The target is a TonB C-terminal domain-containing protein from a Chitinophagaceae bacterium; domains of this family help pass energy from the inner membrane to transporters in the outer membrane. The surface covered by the binder has three parts: the exposed edge of a β-strand, a short helix carrying both greasy and charged side chains, and a second strand with an aromatic ring and a lysine. An exposed tryptophan in a loop sits close to the first two. The binder, a minibinder of 76 residues, answers with strands of its own and one helix. All structures and effects described here come from a structure prediction model, and real binding may differ.

Target sequence: MKRQKLKRPPVQHRTRKVGELVEAVHQWPEFPGGGDVFMKYLDKVGKDVGEFLPKGVTKAYVQVEFIVDKDGVPVNFKILKGVKEGEELEDELIIRMEDMGTWKPALLHGKPVAKKMIQTITVEKP

Starting binder sequence: QRPAIINVEKRRSSNTGKFYFFVQVEYIDPEDDDQPGYMFKFKDKKEFYEITNKTGDFSENVIKEVLKKAEELKNQ

In the starting design, binder strand 3 runs beside the target's edge strand. The backbones of G37 and M39 hydrogen-bond with target K116, I118 and T120, while M39's side chain packs on target W28, F38, M117 and Q119. Binder R11 and K41 form salt bridges with D36 and D43 on the target's helix, and Y20 and F22 pack on M39 of that helix. On the binder's helix, E47 pairs with target K59, and E50, I51 and K54 gather around target Y61. This design is the first parent.

The first variant is S13Q+V25I+D33K+P36Y. In the parent, P36 packs on target K116 and I118, V25 makes only slight contact with W28, and S13 and D33 have no steady contact. The variant is much less likely to bind, by the model, so the parent stays. None of the four new side chains holds a steady contact, the binder shifts, and both the R11 salt bridge with D36 and the Q35 backbone hydrogen bond to K115 disappear. Tyrosine is far bulkier than proline, and may not fit the space that P36 filled.

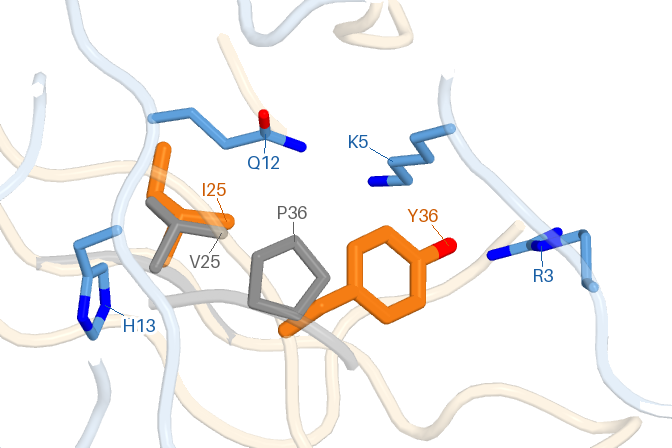
P36Y and V25I, with the old side chains in gray, the new ones in orange and target residues R3, K5, Q12 and H13 in blue. Each close-up shows one of several predicted models, with close polar atoms joined by dashes; the text follows the consensus of the predictions, so the two can differ.

Next comes N15S+K54A. N15 sits in a loop and packs on target K40. K54, on the helix, packs on Y61 and its side chain hydrogen-bonds to the backbone of G82. By the model this variant, too, is much less likely to bind than the parent, which is kept. Its predicted placement is too uncertain for new contacts to be read. Alanine has neither the length nor the charge of lysine, so K54A plausibly gives up the reach to Y61 and G82, although the two mutations are not separated.

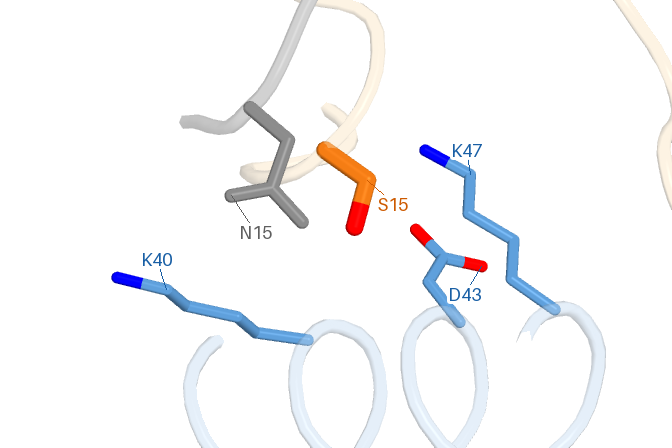
N15S beside target residues K40, D43 and K47.

The third variant, I5K+S13P+G37Y+M39N, changes strands 1 and 3. I5 and S13 have no steady target contact, whereas G37 and M39 are the residues whose backbones pair with the target's edge strand. The model makes the variant much less likely to bind, and the parent is unchanged. Again no reliable set of contacts emerges. One suspect is S13P, because proline lacks the backbone hydrogen that strands use in pairing, but any of the four could be responsible.

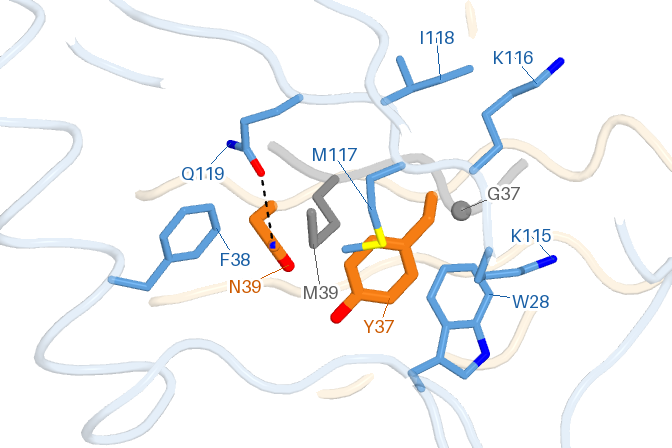
M39N and G37Y, near target residues W28, F38, K115, K116, M117, I118 and Q119.

N15S returns, now with D34N. D34 lies in the loop before strand 3 and only grazes target K116. This pair is more likely to bind, by the model, and becomes the new parent. S15 has just light contact with D43 and K47, but the side chain of N34 hydrogen-bonds to the backbone of A114. The binder also shifts: E26 gains a hydrogen bond to H26, D33 reaches L108 and H109, and K41 stops packing on M39. Asparagine's amide is well suited to hydrogen bonding, which may account for part of the gain.

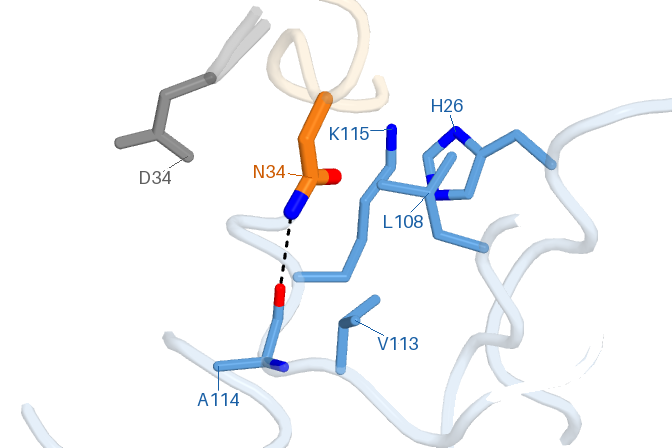
D34N, with target residues H26, L108, V113, A114 and K115.

In F40L+T55Y+D57L, F40 starts out packed on target T120, T55 packs on Q63, and D57 hydrogen-bonds to Q63. Predicted binding becomes much less likely, and the parent holds. L40 and L57 keep only faint contacts. Y55 packs on Y61 and K81 and hydrogen-bonds to the backbone of Y61, but K54 loses its contacts with Y61, K81 and G82. The large tyrosine probably takes space that K54 was using.

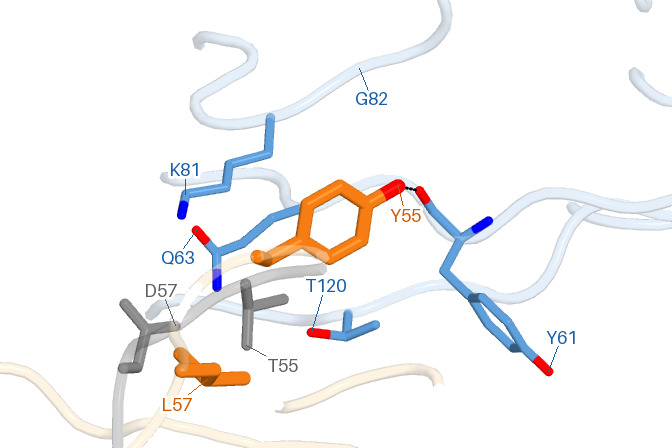
T55Y and D57L, around target residues Y61, Q63, K81, G82 and T120.

Two acids change in E26K+E47D. E26 forms a salt bridge with target K115 and hydrogen bonds to H26 and W28; E47 forms a salt bridge with K59 and also hydrogen-bonds to and packs on Y61. By the model, the variant is much less likely to bind and is not carried forward. No dependable placement is predicted, so the new contacts are unknown. E26K would set a positive charge near the positive K115, which is a likely source of repulsion.

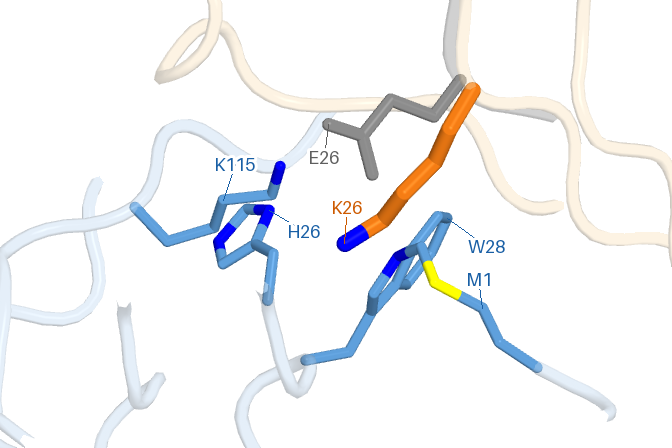
E26K, with target residues M1, H26, W28 and K115.

The variant Y20F+P36D+K54W starts from three residues in contact: Y20 on target M39, P36 on K116 and I118, and K54 on Y61 and K81, with hydrogen bonds to the backbone of Y61 and G82. The model judges it less likely to bind, though the drop is not among the largest, and the parent remains. F20 still packs on M39, and D36 gains a salt bridge with K116. W54 spreads over Y61, V62, Q63 and K81. Tryptophan cannot replace lysine's charged, hydrogen-bonding end, however, and the contacts of E26 with H26 and of D33 with L108 and H109 are lost as well.

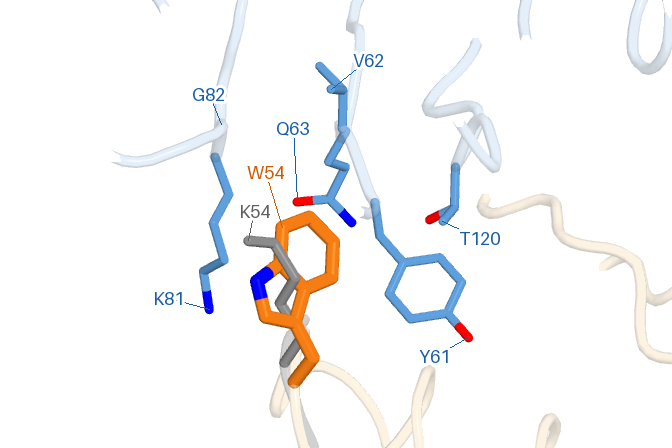
K54W, near target residues Y61, V62, Q63, K81, G82 and T120.

I5F+Q24M+K41R follows. I5 has no steady target contact, Q24 packs on W28, and K41 holds a salt bridge with D43. This variant is more likely to bind, by the model, and all three mutations pass into the new parent. F5 still touches nothing steadily and M24 keeps the W28 contact. R41 retains the salt bridge, packs on M39 and L42, and hydrogen-bonds to the backbone of M39. Arginine's larger charged group can make several contacts at once, which probably helps here.

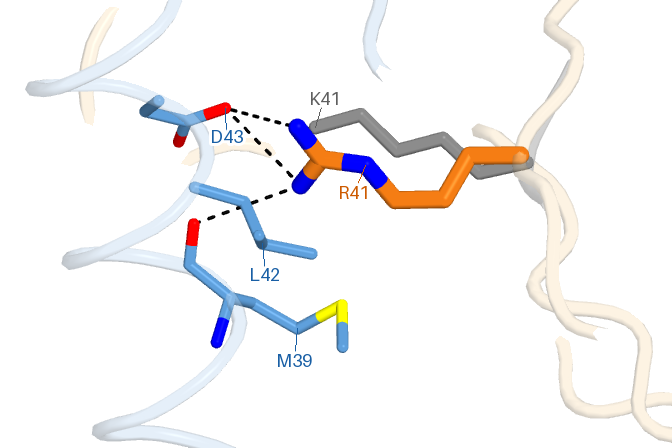
K41R, facing target residues M39, L42 and D43.

With R11Q+V25I+Q35K+N61Y, the residue with most to lose is R11, which pairs with target D36 and packs on M39. V25 lightly touches W28, Q35 hydrogen-bonds to K115 through its backbone, and N61 is clear of the target. The variant is less likely to bind, by the model, so the parent stays. Q11 still packs on M39 but has no charge to offer D36, a plausible cost. K35 keeps the backbone bond. S13 and S15 gain hydrogen bonds to D43, while Y20, D33 and N34 lose contacts.

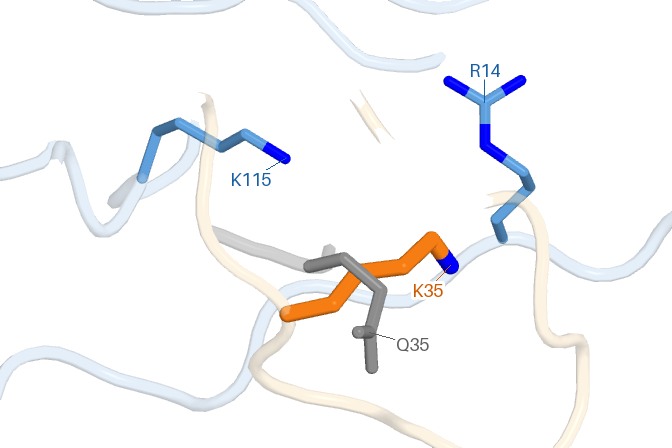
Q35K, beside target residues R14 and K115.

Q35G+R41K+N61K tests the new arginine from the other side. R41 touches M39 and L42 and pairs with D43; Q35 bonds to K115 through its backbone; N61 touches nothing. By the model the result is much less likely to bind, and it is set aside. K41 keeps the D43 salt bridge but loses M39 and L42, as expected from lysine's smaller charged group. G35 keeps its backbone bond. R11 also loses D36, so the fall cannot be assigned to R41K alone.

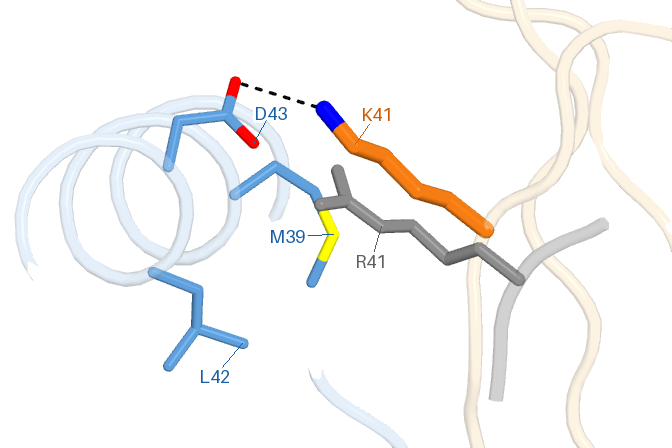
R41K, against target residues M39, L42 and D43.

The next variant is M24A+D33E+F40H+E47V. In the parent M24 packs on W28, D33 on L108, and F40 brushes Q119 and T120, while E47 pairs with K59 and contacts Y61. It is much less likely to bind, by the model, and the parent is retained. The predicted placement is again too unsure to show what replaces these contacts. Valine has no charge with which to pair with K59, so E47V is a reasonable suspect among the four.

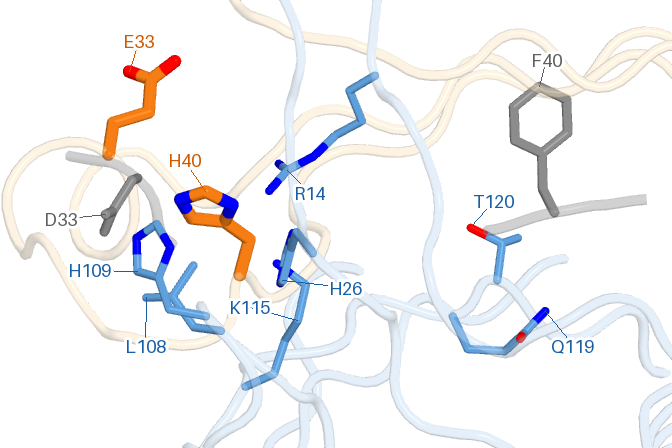
D33E and F40H, with target residues R14, H26, L108, H109, K115, Q119 and T120.

S14E+M24Q+G37L+M39Q returns position 24 to its original glutamine. S14 barely meets K40, M24 packs on W28, G37 contributes only backbone bonds, and M39 packs on W28, M117 and Q119. The model finds this variant more likely to bind, and it becomes the parent. E14 forms a salt bridge with K40, an attraction of opposite charges that probably contributes. L37 packs on W28 and M117, Q24 stays on W28, and Q39 exchanges its packing for hydrogen bonds to Q119. Both strand residues keep their backbone pairing, and F5 and N7 now pack on W28. The four contributions remain unseparated.

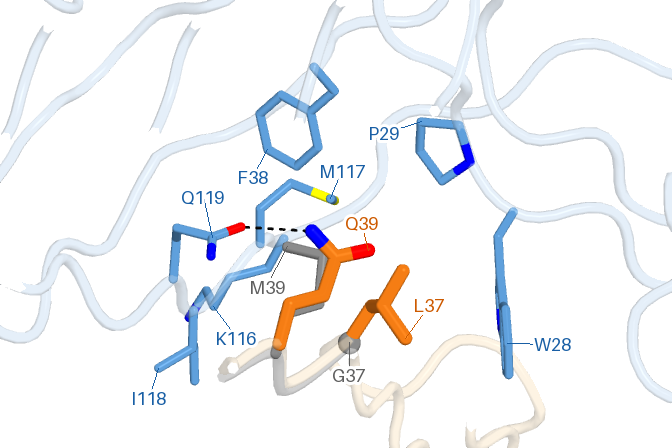
M39Q and G37L, amid target residues W28, P29, F38, K116, M117, I118 and Q119.

I6K+E9H changes two strand 1 residues that have no steady contact with the target. Even so, the variant is much less likely to bind, by the model, and the parent stands. K6 and H9 touch nothing steadily either, though R11 loses M39, D33 loses L108 and N34 loses the backbone of A114. The direct contacts do not explain so large a fall. Putting a charged lysine in place of greasy I6 may disturb the binder's own packing.

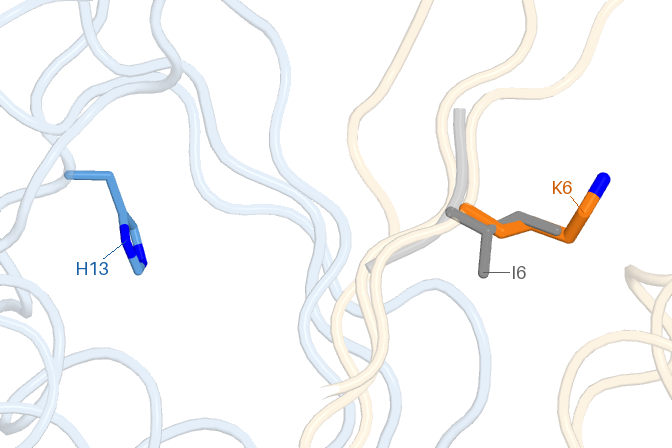
I6K, with target residue H13.

In F22L+E47L, F22 packs on target M39, and E47 again pairs with K59 while contacting Y61. The predicted effect is large and unfavorable: the variant is much less likely to bind, and the parent is kept. L22 still reaches M39, but L47 only skims Y61. An uncharged leucine cannot form the salt bridge with K59, a likely part of the loss. R11, D33 and N34 also give up contacts.

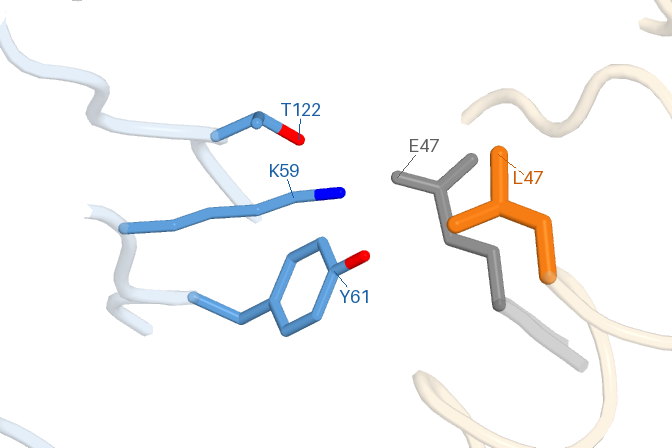
E47L, near target residues K59, Y61 and T122.

The variant Y20F+Q24K+P36A+E47S touches four contact residues: Y20 on M39, Q24 on W28, P36 on K116 and I118, and E47 on K59 and Y61. By the model it is less likely to bind, a plain rather than a large drop, and nothing is carried forward. F20, K24 and A36 all keep their partners. S47 does not; serine is short and uncharged, so the loss of the K59 salt bridge is the clearest local cost. D33 and N34 lose contacts too.

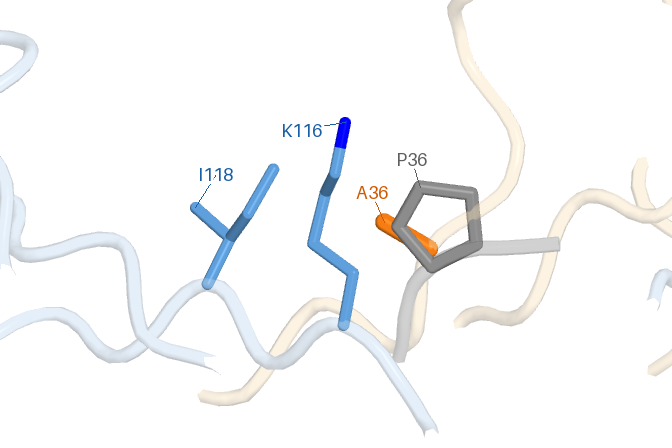
P36A, beside target residues K116 and I118.

Next is A4T+D33Y+Q35E+L37Y. A4 is free of the target, D33 packs on L108, Q35 bonds to K115 through its backbone, and L37 packs on W28 and M117. The variant is much less likely to bind, by the model, and the parent remains. Y37 in fact touches more, adding P29 and K115 while keeping its backbone pairing, and E35 keeps its bond. But N7 and Q24 leave W28, perhaps crowded out by the larger tyrosine, and R11 leaves M39.

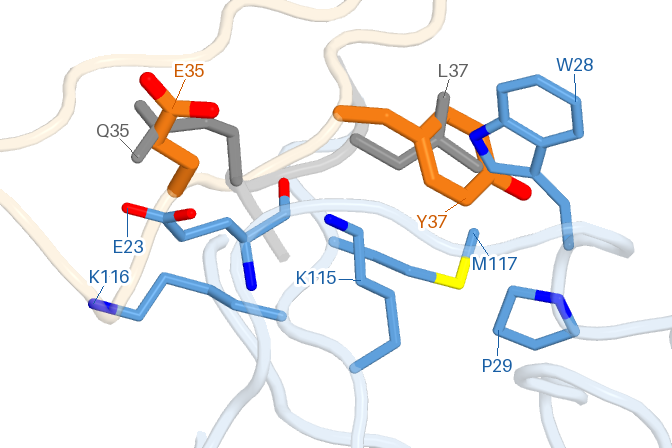
L37Y and Q35E, around target residues E23, W28, P29, K115, K116 and M117.

Finally, F5I+I28E+N34D. F5 packs on H13, R14 and W28, I28 has no steady contact, and N34 hydrogen-bonds to K115 and to the backbone of A114. By the model this variant is about as likely to bind as the parent, which therefore stays. I5 packs on W28 and H26, so a greasy side chain still covers the tryptophan. D34 loses both hydrogen bonds and D33 loses L108, yet no clear penalty follows, and the contacts do not say why.

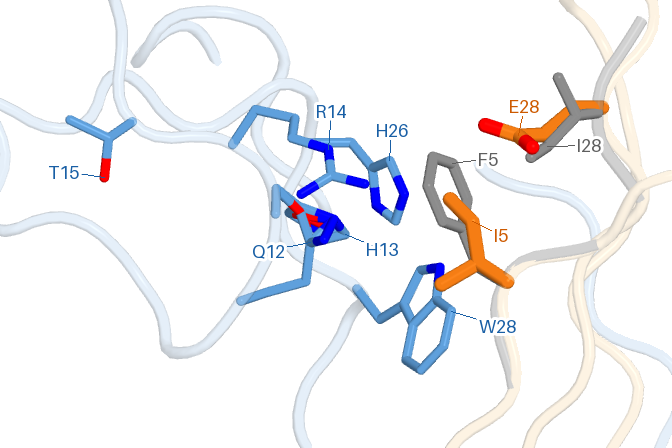
F5I and I28E, with target residues Q12, H13, R14, T15, H26 and W28.

The overall best is thus the parent formed by S14E+M24Q+G37L+M39Q. It differs from the starting design by I5F, S14E, N15S, D34N, G37L, M39Q and K41R, and is much more likely to bind, by the model.

Final binder sequence: QRPAFINVEKRRSESTGKFYFFVQVEYIDPEDDNQPLYQFRFKDKKEFYEITNKTGDFSENVIKEVLKKAEELKNQ

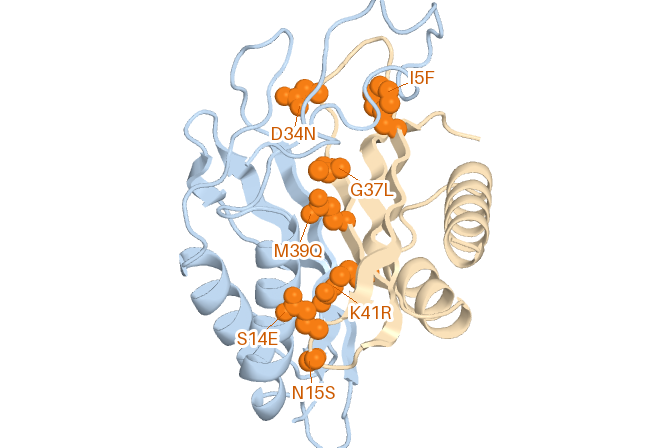
The whole final complex, target in pale blue and binder in pale orange, with the side chains that differ from the start as orange spheres.

For this target, the predictions favor a binder strand that pairs with the edge strand at K116, I118 and T120. Within it, leucine at 37 suits W28 and M117, while tyrosine there appears only in much weaker variants. Glutamine at 39 can hydrogen-bond to Q119. Around W28, position 5 accepts phenylalanine or isoleucine, and glutamine or methionine works at 24.

The target's helix calls for matched charges: arginine at 11 for D36, arginine rather than lysine at 41 for D43 and its neighbors, and glutamate at 14 for K40. On the other side, glutamate at 47 faces K59 and Y61; aspartate, valine, leucine and serine there all coincide with weaker predictions. Glutamate at 26 suits K115, and lysine at 54 suits Y61 and G82 better than alanine or tryptophan seems to. Proline at 36 is best left alone, since tyrosine, aspartate and alanine all accompany losses.

What to avoid is reversed charge beside K115, lost charge opposite K59, and added bulk where the fit is close. Residues without target contacts, such as I6, also deserve caution. Most of these mutations were tested together, so these are preferences to test singly, not settled rules.